# Mutational analysis of a nanobody designed against a DUF2185 domain-containing protein

The target is a DUF2185 domain-containing protein from the PVC group, possibly a single domain of it.

Target sequence: MAIAPLKPDLPNPWPFDQPPNCAVFTTVHVMRQGKAITHIFHDEDDHGWQFHYPGAKTTSDLMIVALKEIYFHDPTVIEVADLLPGWKAVRSNVGAPWKREKNEPDSPQSTLSQS

Starting nanobody (VHH), numbered sequentially along the chain: DVQLQESGGGLVQAGGSLRLSCAASGSINSLFIMGWWRQAPGKEREFVARIIDEDSPFLADSVKGRFTISIDSAENTLALQMNRLKPEDTAVYYCFAVDTKPYWGQGTQVTVSS

Predicted structure:
């Protein structure tokens, strides 16, 4: 009997809080130049997503793609699809474990005690 | 669970060709996406190619025109045909596949001598 061909599709249910066609940010380094996604941001303000490789980047390196294209490019991002808004996930390379941390611009302020 | 096994790596002179294969076994009902990443010594792992179906291959710019990714329906394997190899292609090549979660192979060494 012939073996059925691959039937690529999206995960069901879709694990992100934004739909597969949601516009997200990434870079040419990730999408065209083979760099691993190592930094994922889930923005608190608009619940958007960003997918980056670290290093110097300029506005000309930015790309906007559908979220599903990130999944097709690097399916391991689903490991952190539950990342909370306002958080980031960082790993050393694809295949390494993700470390999650709150994406705060400054240190927590002690409002009720001396720092 | 799915197990992936790469084969076809080896030593080849620059300008030569190799064909890598990736066989999937275990509880295989459907695989959604399959592809290849590679890691050179002292470098980070980098994307090489993926295929969603026979009509939807995608390759990184550095290998486009030299490498071809395909599904061998008769063998139920993923293949990467690598032509016009360069020393820069020297790396361990990892197969990956996705159904409900990602799976990785153990890697196969490709060494391109100048």

All structures and outcomes below are computed by a structural model and, however plausible, have not been measured.

## 1. D53I

The CDR2 mutation D53I is predicted to be damaging. The binder's D53 has no persistent contact with the target, and with isoleucine there the model cannot place the nanobody reliably. No specific lost contact explains the result, and the starting design remains the parent sequence.

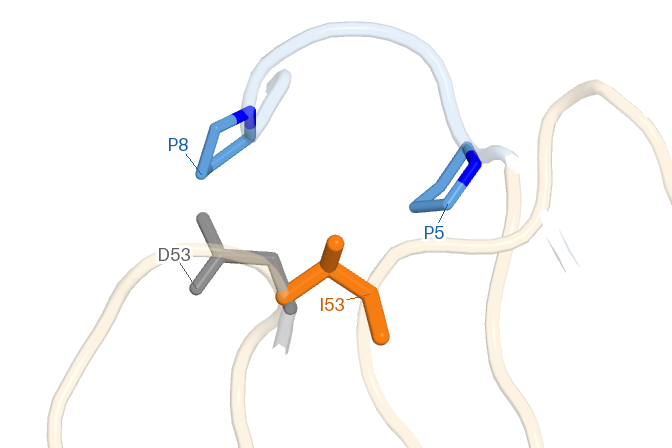
D53I near target P5 and P8, with the old side chain in gray, the new one in orange and target residues in blue. Only one of the repeated predictions is pictured each time, with dashes for its possible hydrogen bonds; the text counts only contacts that most of the models share.

## 2. F32L

With F32L in CDR1, the modelled interface deteriorates. The binder's F32 only grazes target P8, yet the leucine variant has no dependable binding mode. The flat aromatic ring may matter more than that faint contact suggests. Phenylalanine is retained.

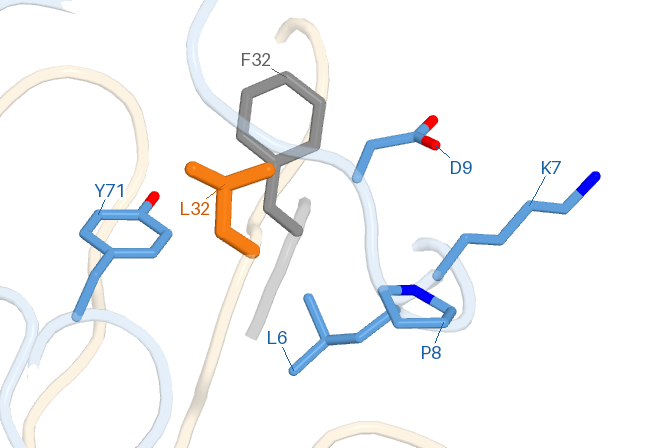
F32L beside target residues L6 to D9 and Y71.

## 3. L31F and D53S

The variant combining L31F and D53S ranks better and becomes the parent sequence. The binder's L31 only brushes target L6, K7 and P8, whereas F31 forms a backbone-to-backbone hydrogen bond with K7. S53 rests against target L6 and P8, and the binder's F32 gains contact with K7, L10 and P11.

In exchange, binder R50 loses its hydrogen bond and packing with target H73, and binder I52 leaves P8. Closer engagement of the target's N-terminal loop appears to outweigh these losses, although neither mutation can be credited separately.

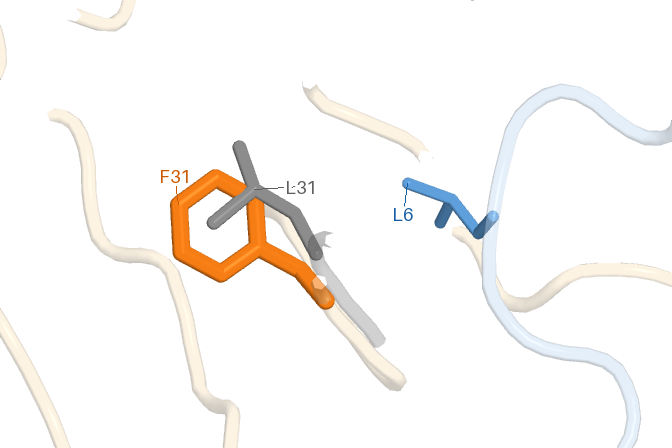
L31F next to target L6.

## 4. S53V

S53V scores far below the parent sequence and is discarded. The binder's serine lies against target L6 and P8, while valine leaves the binding mode uncertain. Since isoleucine also fares poorly here, the position may not accommodate a hydrophobic side chain that branches close to the backbone.

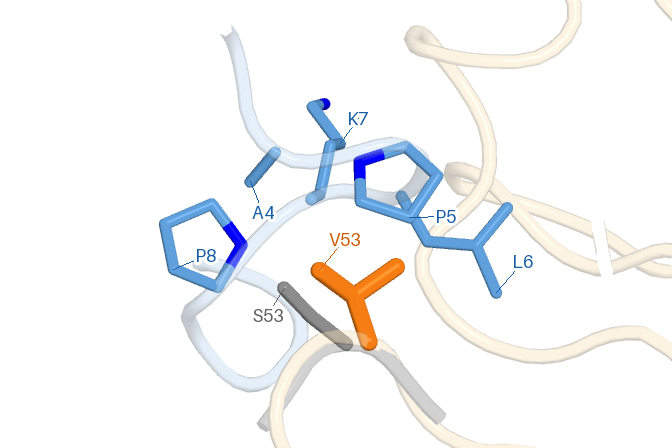
S53V laid onto the earlier design's pose, with target residues A4 to P8.

## 5. N29M and F32L

Together, N29M and F32L are predicted to be severely damaging. In the parent sequence, which is kept, binder N29 skims target residues I3 to K7, and F32 lies along K7, D9, L10 and P11. The variant cannot be positioned with confidence. F32L is already unfavorable alone, so the result says little about methionine.

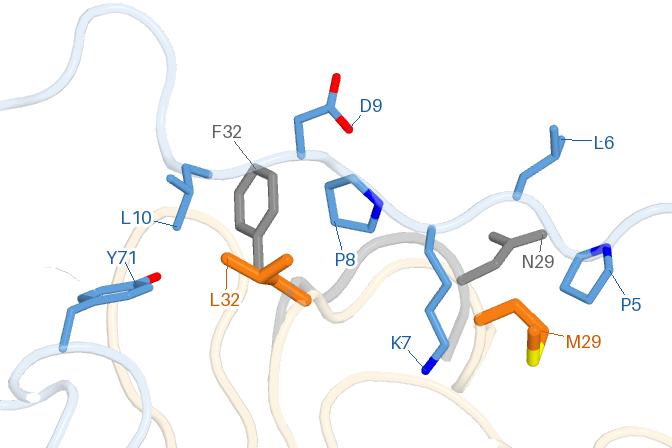
N29M and F32L with target residues P5 to L10 and Y71.

## 6. F31N and V98I

The modelled interface deteriorates sharply with F31N and V98I, and neither is adopted. Binder F31 makes the backbone bond to target K7, and V98 in CDR3 touches target Y71 and P75. No reliable complex emerges for the variant. Asparagine could alter the shape of CDR1, or isoleucine could crowd the target, but these effects cannot be separated.

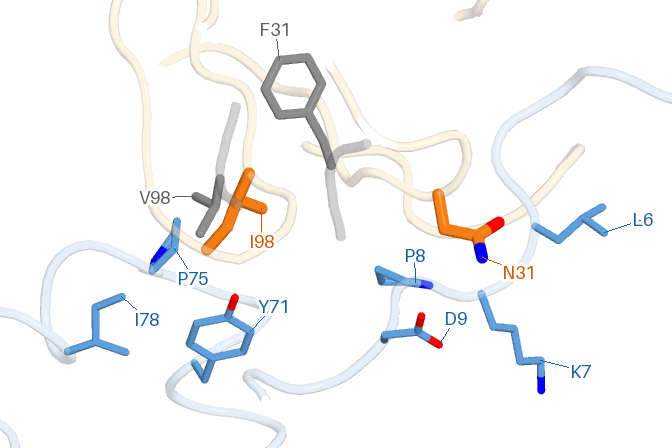
F31N and V98I with target residues L6 to D9, Y71, P75 and I78.

## 7. I52L and F96N

Pairing I52L with F96N ranks far worse, leaving the parent sequence unchanged. Binder I52 sits against target F72 and binder F96 against P75, but the variant's orientation is unresolved. Aromatic rings stack well on proline, so a polar asparagine at 96 is a plausible cost. The altered branching at 52 may also contribute.

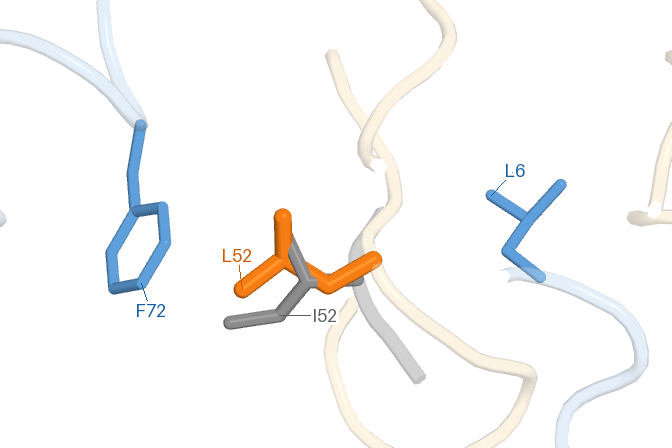
I52L near target L6 and F72.

## 8. F32Y and P102V

F32Y with P102V is predicted to be advantageous, and both are carried forward. Binder Y32 preserves the ring's contacts with target K7, D9, L10 and P11 and adds a hydrogen bond to K7. In CDR3, V102 meets target T76 and I78, as proline does. The new bond is the visible difference, but a change in CDR3 flexibility could also account for the gain.

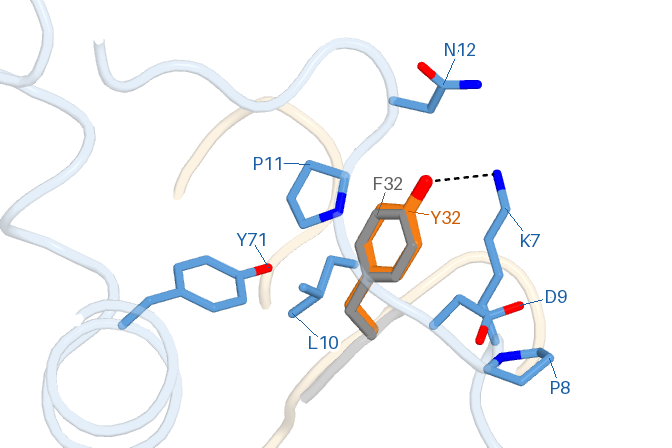
F32Y alongside target residues K7 to N12 and Y71.

## 9. N29S and I33R

The variant carrying N29S and I33R scores far below the parent sequence and is set aside. Binder N29 has only marginal contact with target P5, L6 and K7, whereas I33 nestles against Y71, F72 and P75. The model finds no trustworthy arrangement for the variant. A long, charged arginine on that largely nonpolar patch seems the likelier cause.

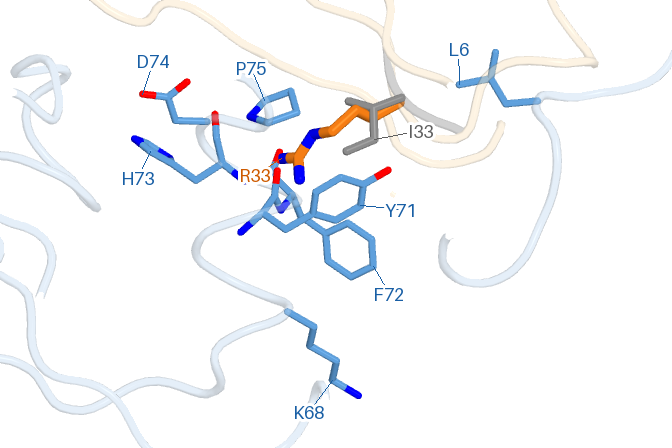
I33R laid onto the earlier design's pose, with target L6, K68 and Y71 to P75.

## 10. Y32M and R50N

Introducing Y32M and R50N makes the modelled interface deteriorate greatly, so the parent sequence stands. Binder Y32 covers the target's N-terminal loop and bonds to K7, while R50 leans on target F72 and hydrogen-bonds to its backbone. The variant has no well-defined placement. Losing either the aromatic ring or arginine's reach and charge could be responsible.

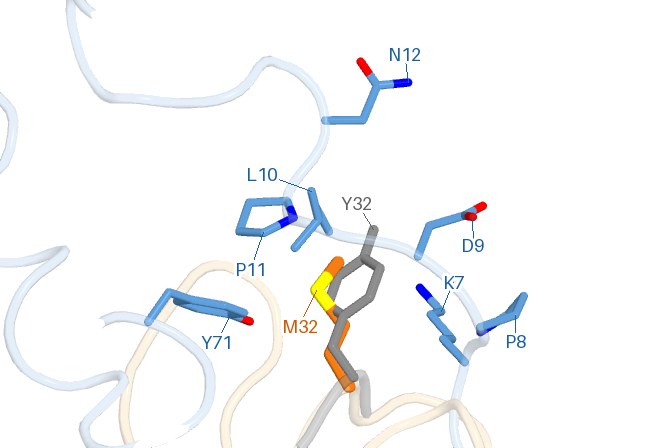
Y32M with target residues K7 to N12 and Y71.

## 11. N29S and I52V

With N29S and I52V, the modelled interface improves greatly, giving a new parent sequence. Where asparagine only grazes the target, binder S29 contacts A4 and forms a backbone-to-backbone hydrogen bond with K7. V52 keeps the contact with target F72. Binder Y32 loses its hydrogen bond to K7, and a close approach between the like charges of binder K64 and target R32 disappears.

The smaller serine may let the two backbones draw together, though valine's share is unknown. Its presence here also points to I33R as the problem in variant 9.

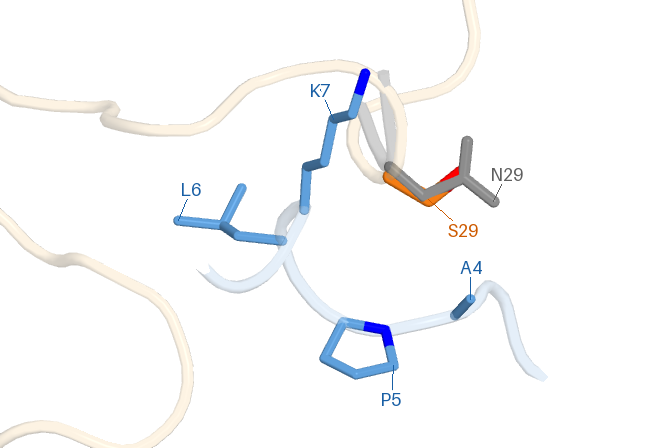
N29S beside target residues A4 to K7.

## 12. S29N and Y32N

Reverting S29N while adding Y32N ranks far worse, and both are dropped. Binder N29 touches target P5 but lacks serine's A4 contact and backbone bond to K7. N32 makes only glancing contacts where tyrosine lies firmly along target K7, D9, L10 and P11, and binder S73 loses target I3. Both mutations appear to loosen the modelled hold on the N-terminal segment.

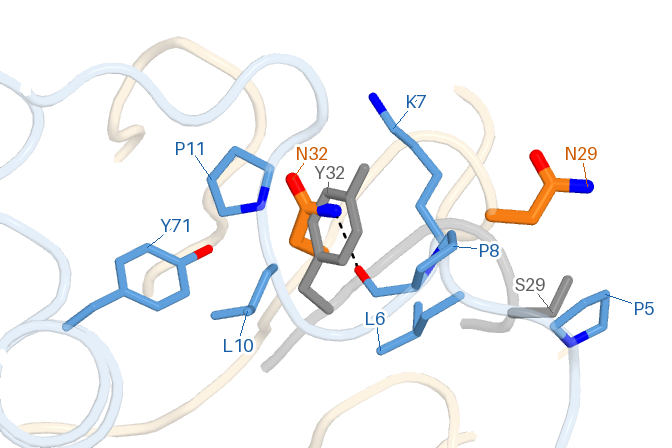
S29N and Y32N with target residues P5 to P8, L10, P11 and Y71.

## 13. I33L and D99A

I33L combined with D99A is predicted to be strongly damaging and is not retained. Binder L33 meets the same target residues as isoleucine, namely Y71, F72 and P75, while A99 gives up only a faint contact with Y71. Elsewhere, binder I28 gains target L6 and R50 bonds to the backbone of target F72, but binder S53 loses P8. These modest changes do not explain so large a decline.

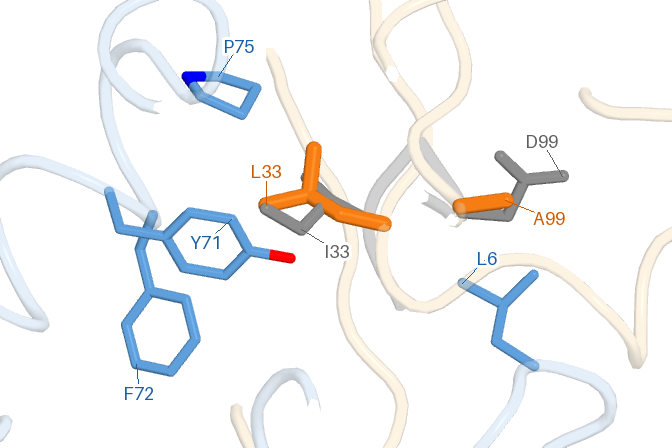
I33L and D99A with target L6, Y71, F72 and P75.

## 14. R50K

R50K scores below the parent sequence despite conserving the charge. Binder R50 now forms a salt bridge with target E69 and lies against F72, whereas lysine instead hydrogen-bonds to the F72 backbone, and the nanobody shifts.

Binder Y32 gains hydrogen bonds to target K7 and the N12 backbone, and I51 reaches target L6. However, binder S29 loses its backbone bond to K7, and I33 and W37 lose target F72 and A36, respectively. Arginine's longer side chain and flat guanidinium group probably suit this site better, and it is kept.

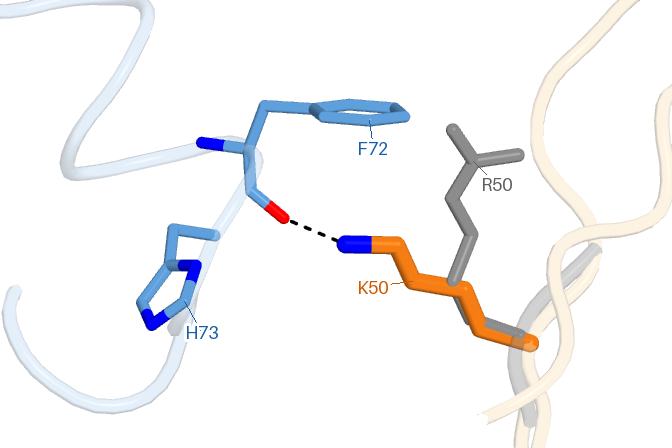
R50K near target F72 and H73, with the old binder laid onto the new pose.

## 15. V98A

The modelled interface improves with V98A, which enters the parent sequence. Alanine keeps valine's contact with target P75 and gives up Y71, which instead forms a hydrogen bond involving backbone with binder D99. Binder F58 gains target M31, while E44 loses its packing against target Y53. Trimming the side chain may let CDR3 settle closer, consistent with the poor result for the variant containing the larger V98I.

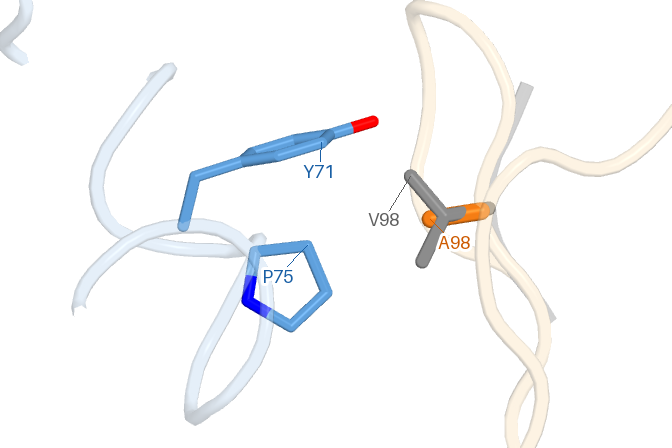
V98A facing target Y71 and P75.

## 16. I28M and T100L

I28M and T100L together are predicted to be tolerated, ranking about level with the parent sequence, which is retained. Binder M28 only brushes target P5 and L6, where isoleucine fits closely, and S29 loses its backbone bond to K7. Binder L100 makes firmer contact with target P11 than threonine does. The gain and losses may roughly cancel.

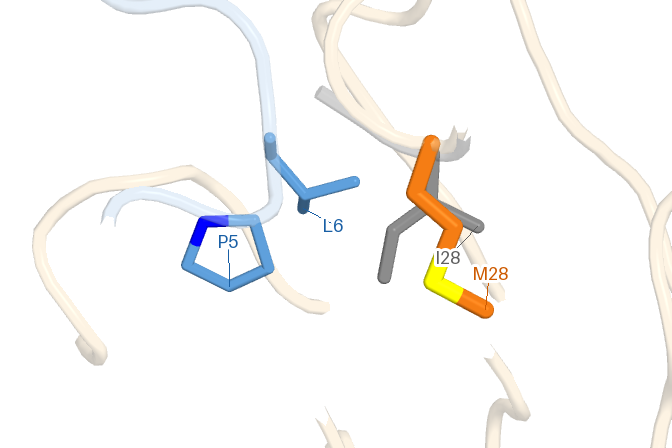
I28M next to target P5 and L6.

## 17. R50Q

The single mutation R50Q ranks far worse and is rejected. Neutral glutamine cannot reproduce the binder arginine's salt bridge with target E69, and the model no longer settles on a reliable complex. Alongside the milder decline with lysine, this suggests that both positive charge and arginine's shape matter.

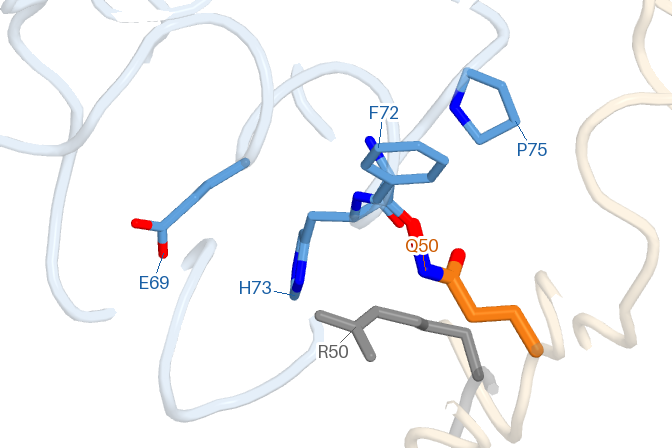
R50Q with target E69, F72, H73 and P75.

## 18. F31V and Y32L

With F31V and Y32L, the variant scores far below the parent sequence, and neither mutation is kept. Binder V31 touches target L6, but the backbone bonds to K7 from both positions 29 and 31 are lost. L32 retains target D9, L10 and P11 while losing K7 and P8. The two aromatic residues may help hold CDR1 in register with the target loop.

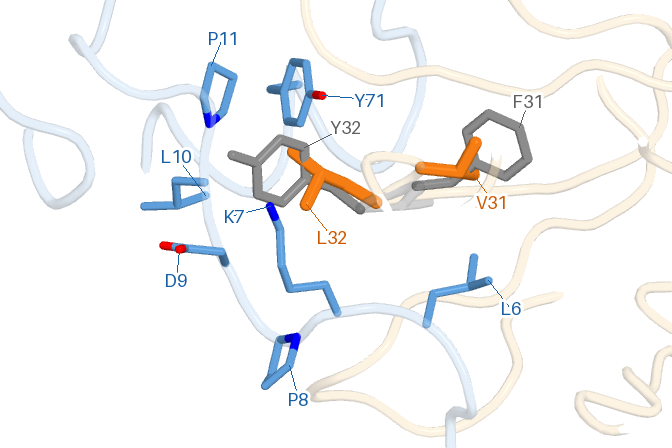
F31V and Y32L with target residues L6 to P11 and Y71.

## What the target wants from a binder

The best design is variant 15, carrying N29S, L31F, F32Y, I52V, D53S, V98A and P102V. It ranks far better than the starting nanobody and has a confidently predicted interface.

Final sequence: DVQLQESGGGLVQAGGSLRLSCAASGSISSFYIMGWWRQAPGKEREFVARIVSEDSPFLADSVKGRFTISIDSAENTLALQMNRLKPEDTAVYYCFAADTKVYWGQGTQVTVSS

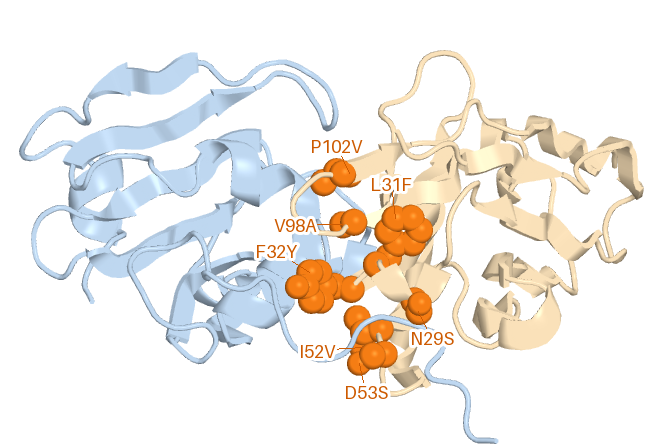
The whole final complex, with the target in pale blue, the binder in pale orange and side chains that differ from the start as orange spheres.

Along the target's N-terminal loop, the predictions favor a CDR1 that bonds backbone to backbone with K7, with a small serine at binder position 29 and phenylalanine at 31. They also favor an aromatic ring at 32 spanning target K7 to P11, and serine at 53 beside target L6 and P8. Several of these preferences rest on paired mutations.

Around target Y71, F72 and P75, they favor nonpolar binder side chains of well-matched size: I33, V52, F96, a small A98 and V102. Arginine is preferred at 50, where it reaches target E69. The binder's framework adds contacts that no variant tests, including W37, R45 and W104 against target V94, and backbone bonds from F47 and D61 to target G34 and R32.

The predictions argue against nonaromatic residues at binder position 32, valine or isoleucine at 53, and lysine or, especially, a neutral amide at 50. Less certainly, they also disfavor a charge at 33, a polar residue at 96 and added bulk at 29 or 98.